# Side-chain swaps in an antibody Fv against an excisionase family protein

The target is an excisionase family DNA binding protein from Eubacteriales.

Target sequence: MDKELLAYKRKLEERLSDKPLWEKECLTVDEAAEYSGIGRTKIRELIRKKKCPFVTQMGTQYFIVRKKFDSYIEKQTHI

Starting Fv (chains numbered sequentially; H: marks heavy, L: light, and target residues have no prefix): VH: DVQLQESGPGLVKPSQSLSLTCSVTGYSIYGGSLWSWIRQFPGNKLEWMGYIDSRGKTGFNPSLKSRFSITRDTSKNQFFLKLNSVTTEDTATYYCTRGYGGGFRFKFWGQGTSVTVSS VL: DIQLTQTTSSLSASLGDRVTISCRASQDIRDDLNWYQQKPDGTVKLLIYYASNLASGVPSRFTASGSGRDYSLAISNLEQEDIATYFCQQSRSLPVTFGGGTKLEIK

In silico complex, binder last:
């Protein structure tokens, strides 16, 4: 409970900051598209797959965990 | 697959400008990523010089004191280095790189081009 | 700027050995550390990203670990093709910086 709340607050503060995308822990779909060059539609498709390894939920919103997203991309040959 | 190739003069006189081209195949430089120049001095020290992103935004190593710029030509799928007022201390092997996944994880490197600054 | 120190600049080993190369950051870089191999001909290959993840196509005899300020790369069962210079690189903050490199040679 307390640890989950602190993680949520940290992620929210980072989202509101003007940090460069490569310094952010979590990205929106739009930010992830800009960051990676992968289209928003493709990213949303990946998020919908069972047990997507790079998505996390903050309240009612889903966010992309940047380093997990990078690891996922590294394992793909054609993305 | 993605390939990067540096080209340009191997010899430049002091006080002149160094211009290099990175030609990219297998991936559009407009399609994302951070495209960087990295140089390696005699003695193997590596220095990141700066980047250009898919939207044309740039960032530079402060060590270059505004002497450095990066531009691009998306129609040719190339990006360019310009380094003004060179000295012998700019003698190095120059690499162009792609930051895979939009970060500074340099998965793709050119083969490097040697540049000597000499009278 | 974040400095990366590779205290061993040159390392000699025999085929089949295990070697470890160290990299220390001047501050906590929260696993934002990558390892590269540069062959004698100048070609550069990403080996490890985010402190411990093996890049695609890299043999499993390469491993890496560390956290905070202290990171290491280990190479098991050394082969002739592993003769190279190894660099660490931080991606935590700009400017991006590299370690000074560790040259691996065969005895």
């Amino acid at each position: 409970m307390d640890k989950e709340l602190l993680a949520y607050k940290r992620k929210l503060e980072e989202r509101l900051s003007d940090k460069p995308l490569w310094e952010k822990e979590c990205l929106t779909v739009d930010e992830a598209a800009e960051y990676s060059g992968i289209g928003r539609t493709k990213i949303r498709e990946l998020i919908r797959k069972k047990k997507c390894p790079f998505v996390t939920q903050m309240g009612t919103q889903y966010f992309i965990v940047r380093k997990k997203f990078d690891s996922y991309i590294e394992k793909q040959t054609h993305i | 697959d993605v390939q990067l190739q540096e080209s340009g003069p191997g010899l430049v006189k002091p006080s002149q400008s160094l211009s290099l081209t990175c030609s990219v195949t297998g991936y559009s430089i407009y399609g994302g990523s951070l495209w960087s120049w990295i140089r390696q001095f005699p003695g193997n020290k590596l220095e990141w010089m700066g980047y250009i992103d898919s939207r044309g935004k740039t960032g530079f190593n402060p060590s270059l004191k505004s002497r450095f710029s990066i531009t691009r030509d998306t129609s040719k799928n190339q990006f360019f280095l310009k380094l003004n007022s060179v000295t012998t201390e700019d003698t190095a092997t120059y690499y162009c790189t792609r930051g895979y996944g939009g970060g500074f994880r340099f998965k793709f490197w050119g083969q490097g081009t040697s540049v000597t600054v000499s009278s | 700027d974040i400095q990366l120190t590779q205290t061993t600049s040159s390392l000699s080993a025999s085929l089949g050995d295990r070697v470890t190369i160290s990299c220390r950051a001047s501050q906590d870089i929260r696993d934002d550390l990558n390892w590269y191999q540069q062959k004698p001909d100048g070609t550069v290959k990403l080996l490890i990203y985010y402190a411990s993840n093996l890049a695609s196509g890299v043999p499993s005899r390469f491993t890496a670990s560390g956290s905070g300020r202290d990171y290491s790369l280990a190479i098991s069962n050394l082969e002739q093709e592993d003769i190279a210079t190894y660099f660490c690189q931080q991606s935590r903050s700009l400017p991006v910086t590299f370690g000074g490199g560790t040259k691996l040679e065969i005895k």

All structures and outcomes below are computed rather than measured, and real binding may differ.

## H:Phe104→Pro/L:Asp32→Tyr

In the starting design, the first parent, H:Phe104 of CDR-H3 rests against Trp22, and L:Asp32 of CDR-L1 forms a salt bridge with Lys67. With proline and tyrosine in their places, affinity is estimated to be lower than the parent's.

The mutant cannot be placed reliably on the target and is dropped. Loss of the charge pair is a plausible cause, although the two swaps are not separated here.

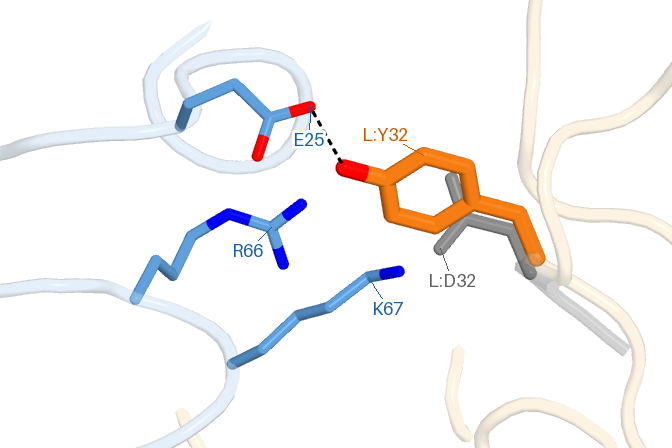
L:Asp32→Tyr near Glu25, Arg66 and Lys67, with the old side chain gray, the new one orange and target residues blue. Throughout, dashed lines are the polar contacts of just the one model drawn; the description keeps to bonds found in a majority of the models.

## H:Gly102→His/H:Phe104→Leu

Both swaps fall in CDR-H3, where H:Gly102 shares a backbone-to-backbone hydrogen bond with Tyr35 and H:Phe104 touches Trp22. The mutant is predicted to be affinity-lowering.

No dependable binding mode emerges, and the parent stays. Glycine may let the loop approach Tyr35 more closely than histidine can, but the leucine could also contribute.

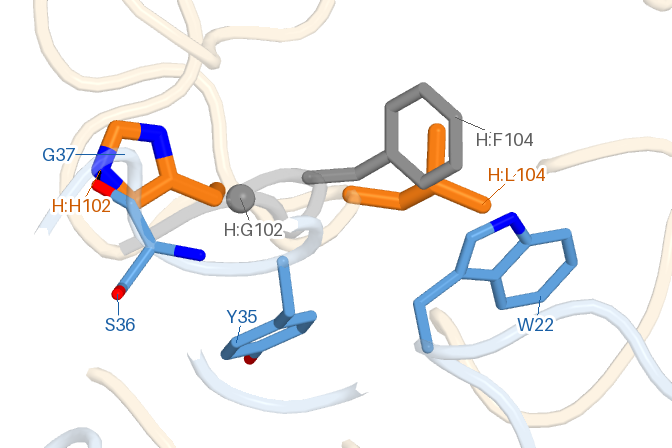
H:Gly102→His/H:Phe104→Leu with Trp22, Tyr35, Ser36 and Gly37.

## H:Arg55→Lys

H:Arg55 in CDR-H2 forms a salt bridge with Glu34. Assuming the binder acquires lysine here, the complex is expected to be about as stable as before.

Lysine keeps the salt bridge and also lies against Glu34, suggesting that either long, positive side chain serves. The swap is not carried forward.

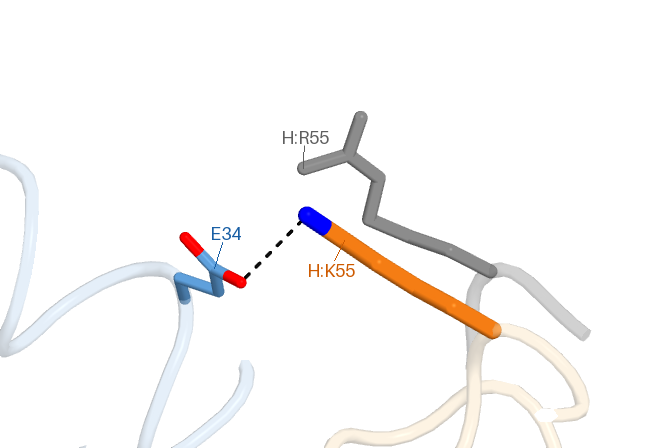
H:Arg55→Lys beside Glu34.

## H:Tyr100→Phe/H:Gly101→Leu

In CDR-H3, H:Tyr100 lies against Ile73 and Glu74 and hydrogen-bonds to the Ile73 backbone, while the H:Gly101 backbone bonds to Tyr35. The modeled complex suggests that phenylalanine and leucine at these positions tighten binding.

Both hydrogen bonds give way to packing: H:Phe100 meets Asp70, Ile73 and Glu74, and H:Leu101 meets Tyr35, Ser36, Phe69, Asp70 and Ile73. This partly hydrophobic surface may prefer nonpolar groups, though the pair alone cannot show which swap matters. The mutant becomes the parent.

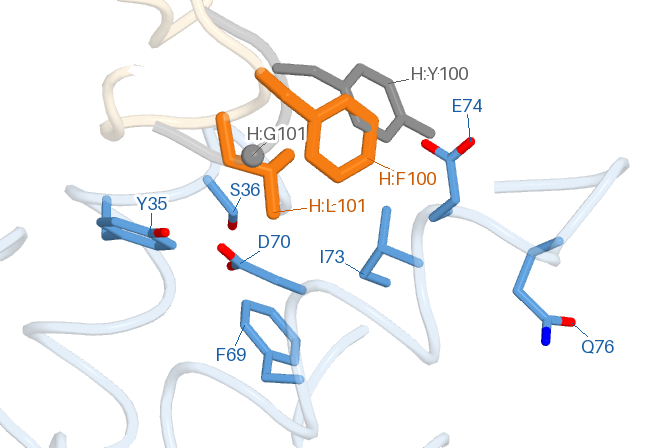
H:Tyr100→Phe/H:Gly101→Leu among Tyr35, Ser36, Phe69, Asp70, Ile73 and Glu74.

## H:Phe100→Asp/L:Leu94→Pro

Aspartate replaces the ring that covers Asp70, Ile73 and Glu74, and proline replaces a CDR-L3 leucine that touches Trp22. The mutant shows far poorer predicted binding.

It has no reliable bound arrangement and is discarded. A carboxylate beside Asp70 and Glu74 would probably be repelled, and proline may also disturb the contact with Trp22.

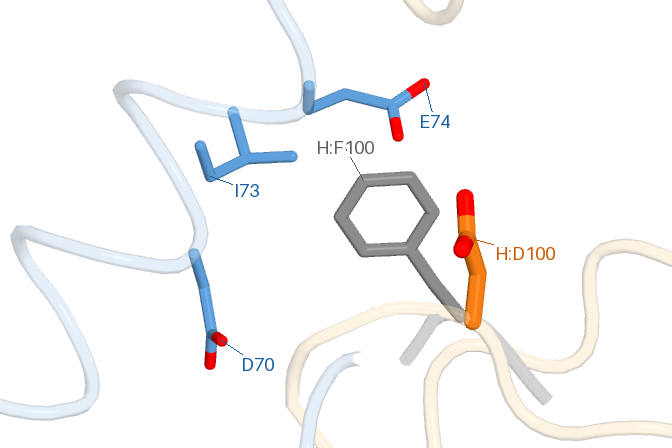
H:Phe100→Asp with Asp70, Ile73 and Glu74.

## L:Asp32→Tyr

This CDR-L1 swap now comes alone, replacing the salt-bridge partner of Lys67. The mutant's affinity is estimated to be far lower than the parent's.

Its placement on the target is uncertain, and the parent is kept. The loss belongs to this one swap, most likely because a bulky, neutral ring cannot stand in for a small acid facing lysine.

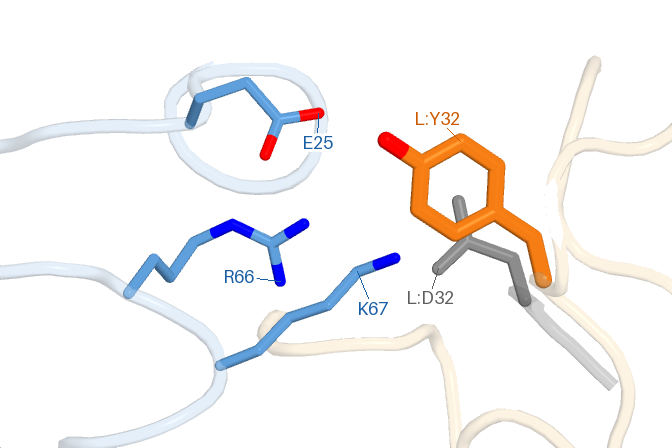
L:Asp32→Tyr laid onto the earlier design's pose, near Glu25, Arg66 and Lys67.

## H:Leu34→Tyr/H:Phe104→Ser/L:Tyr50→Arg

H:Leu34 of CDR-H1 and H:Phe104 both contact Trp22. L:Tyr50 of CDR-L2 hydrogen-bonds to Arg66 and Asp70 and lies against Lys67 and Asp70. The triple swap is predicted to be strongly affinity-lowering.

No convincing complex results, so none of the swaps is kept. Arginine would bring positive charge toward Arg66 and Lys67, and serine would offer Trp22 little nonpolar surface, but each swap's share is unknown.

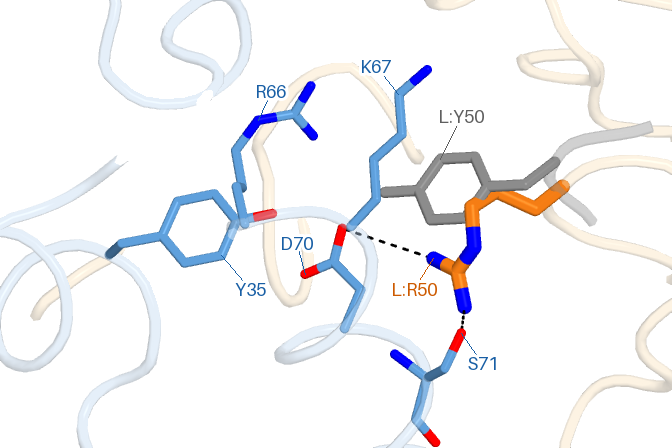
L:Tyr50→Arg with Tyr35, Arg66, Lys67, Asp70 and Ser71.

## H:Leu101→Gly

This swap restores the starting glycine, removing a side chain that touches Tyr35, Ser36, Phe69, Asp70 and Ile73. If the binder acquires it, the complex is expected to be about as stable as before.

Glycine only grazes the patch, H:Phe100 leaves Ile73, and H:Gly102 loses its bond to Tyr35. H:Arg105, also in CDR-H3, may compensate by gaining a hydrogen bond to Tyr35 and a salt bridge with Asp70, although it nears the positive Arg66. The earlier gain therefore seems to owe more to H:Tyr100→Phe than to leucine. The parent retains H:Leu101.

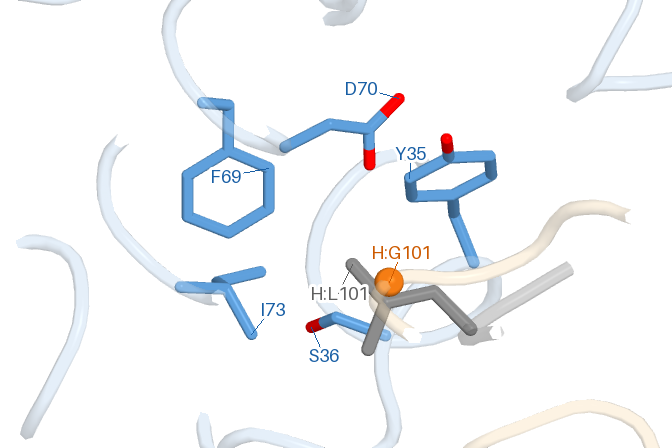
H:Leu101→Gly with Tyr35, Ser36, Phe69, Asp70 and Ile73.

## H:Phe100→Met/H:Phe104→Pro/L:Tyr49→Trp

H:Phe100 covers Asp70, Ile73 and Glu74, H:Phe104 touches Trp22, and the framework residue L:Tyr49 lies against Ser71 and Glu74. The modeled complex suggests that the three swaps together tighten binding.

Methionine contacts only Glu74, proline still meets Trp22, and tryptophan keeps the tyrosine's partners while reaching Lys75. H:Arg105 gains a salt bridge with Asp70 but approaches Arg66, and H:Asp53 nears the like-charged Glu34. A broader ring or a stiffer CDR-H3 could explain the gain, but neither is tested alone. All three swaps enter the parent, and the acceptance of proline points to L:Asp32→Tyr as the first mutant's likelier liability.

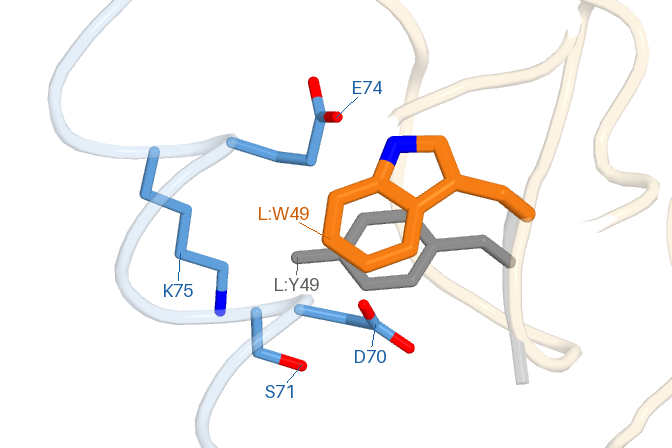
L:Tyr49→Trp with Asp70, Ser71, Glu74 and Lys75.

## H:Leu101→Tyr/H:Gly102→Trp

In this parent, H:Leu101 touches Tyr35, Ser36, Asp70 and Ile73, and H:Gly102 holds its backbone bond to Tyr35. The mutant with aromatic rings at both positions shows much poorer predicted binding.

No trustworthy interface is obtained, and the parent stands. Two large neighboring rings probably crowd a stretch of loop that runs close to the target.

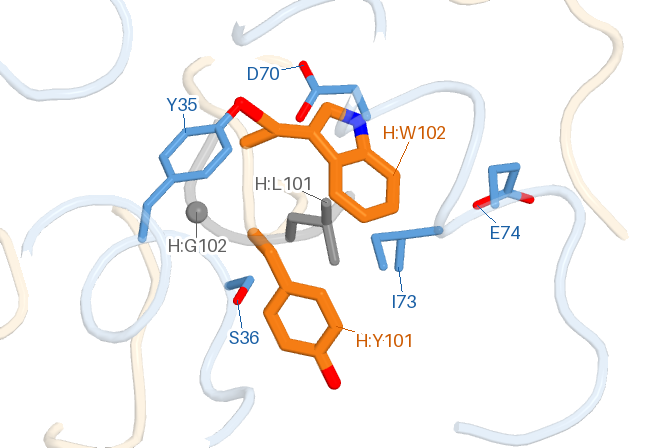
H:Leu101→Tyr/H:Gly102→Trp with Tyr35, Ser36, Asp70, Ile73 and Glu74.

## H:Tyr51→Phe/L:Asn53→Pro/L:Val96→Thr

H:Tyr51 of CDR-H2 and L:Val96 of CDR-L3 both touch Trp22, while L:Asn53 of CDR-L2 hydrogen-bonds to Lys75. With all three swapped, affinity is estimated to be far below the parent's.

None of the new residues keeps a consistent contact with the target, and the mutant is dropped. Removing a hydroxyl from tyrosine and making valine polar look conservative, yet they may loosen the enclosure of Trp22. Proline also lacks the amide that bonded to Lys75.

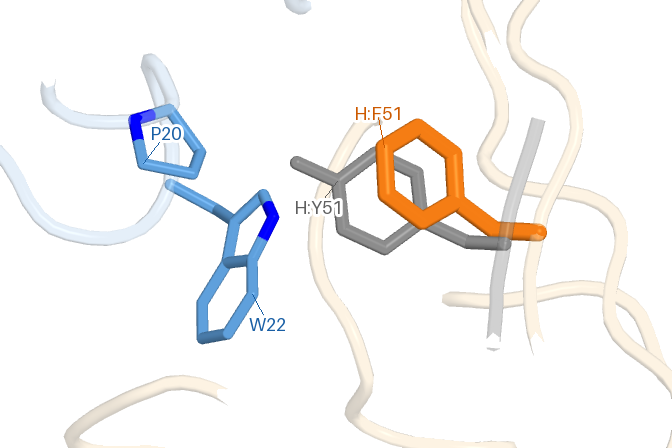
H:Tyr51→Phe beside Pro20 and Trp22.

## H:Gly59→Glu

Glutamate replaces a CDR-H2 glycine that has no lasting contact with the target. The swap is predicted to be affinity-enhancing.

The new side chain only brushes Pro20, which does not explain the gain. Elsewhere, H:Tyr51 acquires a hydrogen bond to Trp22, H:Leu34 loses its packing there, and L:Arg92 nears the like-charged Lys67. The benefit may be indirect, through a resettling around Trp22. The mutant becomes the parent.

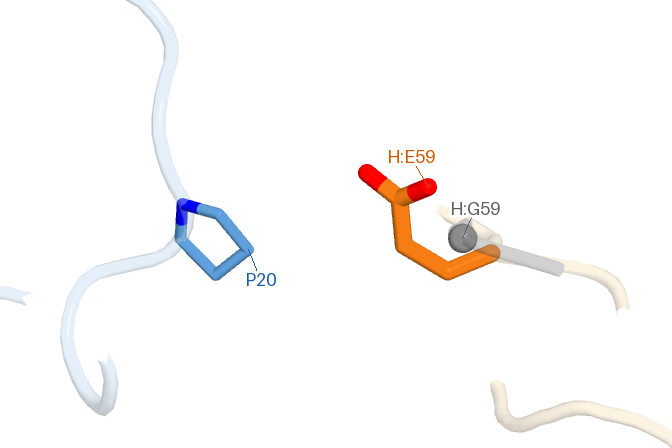
H:Gly59→Glu beside Pro20.

## H:Leu34→Tyr/H:Glu59→Trp/H:Gly102→Trp

H:Leu34 and H:Glu59 make only glancing contact with Trp22 and Pro20, respectively, while H:Gly102 bonds to the Tyr35 backbone. Assuming the binder acquires all three rings, the complex is expected to be far less stable.

Each ring finds partners: H:Tyr34 meets Trp22, H:Trp59 spans Asp18, Lys19 and Pro20, and H:Trp102 covers Tyr35, Asp70 and Ile73. H:Arg105 also gains a salt bridge with Glu74. However, Tyr35 loses its backbone bond, its packing with H:Leu101 and its hydrogen bond with H:Arg105. Disturbing CDR-H3 here plausibly outweighs the added contacts, and the mutant is set aside.

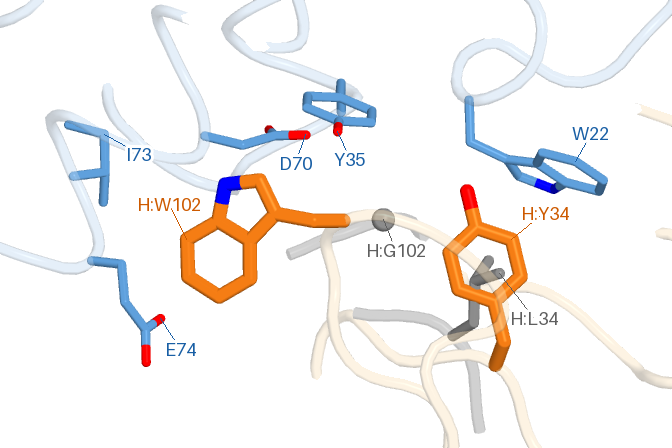
H:Leu34→Tyr/H:Gly102→Trp with Trp22, Tyr35, Asp70, Ile73 and Glu74.

## H:Tyr51→Gly/H:Ser54→Pro

Within CDR-H2, H:Tyr51 both lies against and hydrogen-bonds to Trp22, whereas H:Ser54 scarcely reaches Glu34. The modeled complex suggests that these swaps loosen binding.

Glycine makes no stable contact, while proline settles against Glu34 and H:Glu59 against Pro20. These additions apparently cannot replace the tyrosine's hold on Trp22, though proline may carry its own cost. The parent is unchanged.

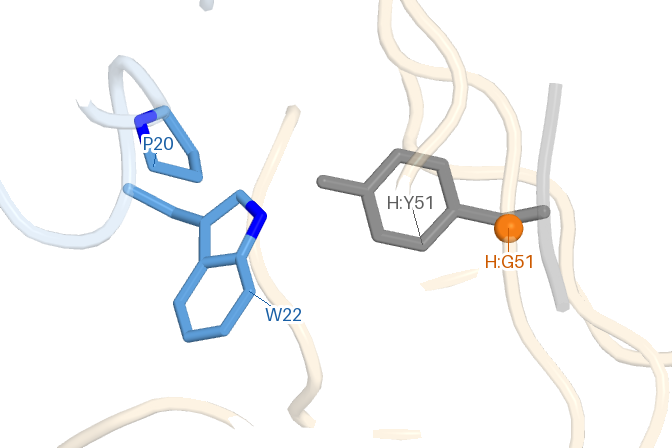
H:Tyr51→Gly beside Pro20 and Trp22.

## H:Glu59→Arg/H:Arg105→Ile

H:Glu59 skims Pro20, and H:Arg105 bonds to Tyr35 and pairs with Asp70 while sitting near Arg66. The mutant carrying arginine and isoleucine at these positions shows essentially unchanged predicted binding.

H:Arg59 hydrogen-bonds to the Asp18 backbone and rests on Pro20, whereas isoleucine finds no steady partner. L:Leu94 loses contact with Pro20 and L:Val96 with Trp22, but the like-charge encounters at Arg66 and Lys67 also disappear. Gains and losses may cancel, and the parent is retained.

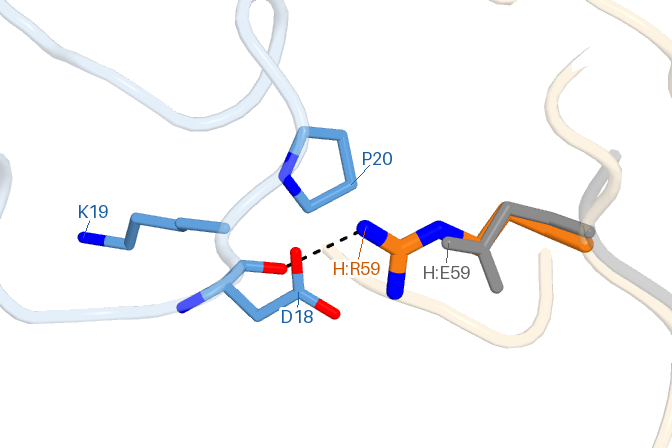
H:Glu59→Arg with Asp18, Lys19 and Pro20.

## The resulting design and what the predictions favor

The best design carries H:Gly59→Glu/H:Tyr100→Met/H:Gly101→Leu/H:Phe104→Pro/L:Tyr49→Trp. It is predicted to bind far better than the starting Fv, with a confidently modeled interface.

Final sequence: VH: DVQLQESGPGLVKPSQSLSLTCSVTGYSIYGGSLWSWIRQFPGNKLEWMGYIDSRGKTEFNPSLKSRFSITRDTSKNQFFLKLNSVTTEDTATYYCTRGMLGGPRFKFWGQGTSVTVSS VL: DIQLTQTTSSLSASLGDRVTISCRASQDIRDDLNWYQQKPDGTVKLLIWYASNLASGVPSRFTASGSGRDYSLAISNLEQEDIATYFCQQSRSLPVTFGGGTKLEIK

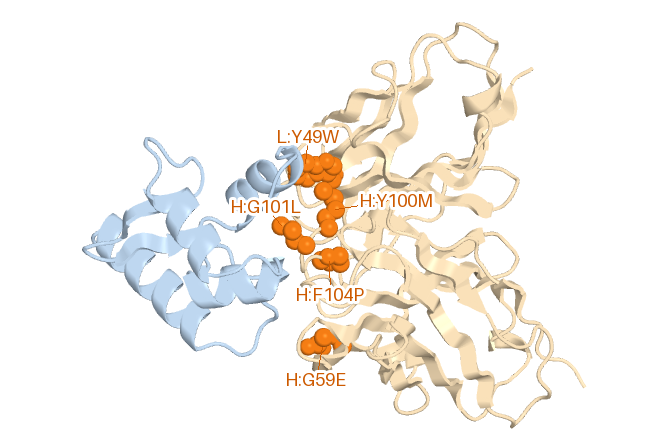
The whole final complex, with the target pale blue, the binder pale orange and side chains that differ from the start as orange spheres.

Around Trp22, the predictions favor a tyrosine at H:51 that can both pack and hydrogen-bond, supported by the nonpolar H:Pro104, L:Leu94 and L:Val96. At Tyr35 they favor glycine at H:102 with its backbone bond intact, next to either leucine or glycine at H:101.

Along the helix from Arg66 to Glu74, they favor an acid at L:32 facing Lys67, the most clearly isolated requirement. Tyrosine at L:50, an aromatic ring at L:49 and nonpolar phenylalanine or methionine at H:100 cover this face, and H:Lys107 pairs with Glu74. At the edge of the site, arginine and lysine serve alike at H:55, and glutamate is preferred to glycine at H:59.

The predictions argue against losing the L:Asp32 salt bridge. With less certainty, since these swaps come in combinations, they also disfavor an acid at H:100, a positive charge at L:50, bulky rings at H:101 or H:102, and replacement of H:Tyr51.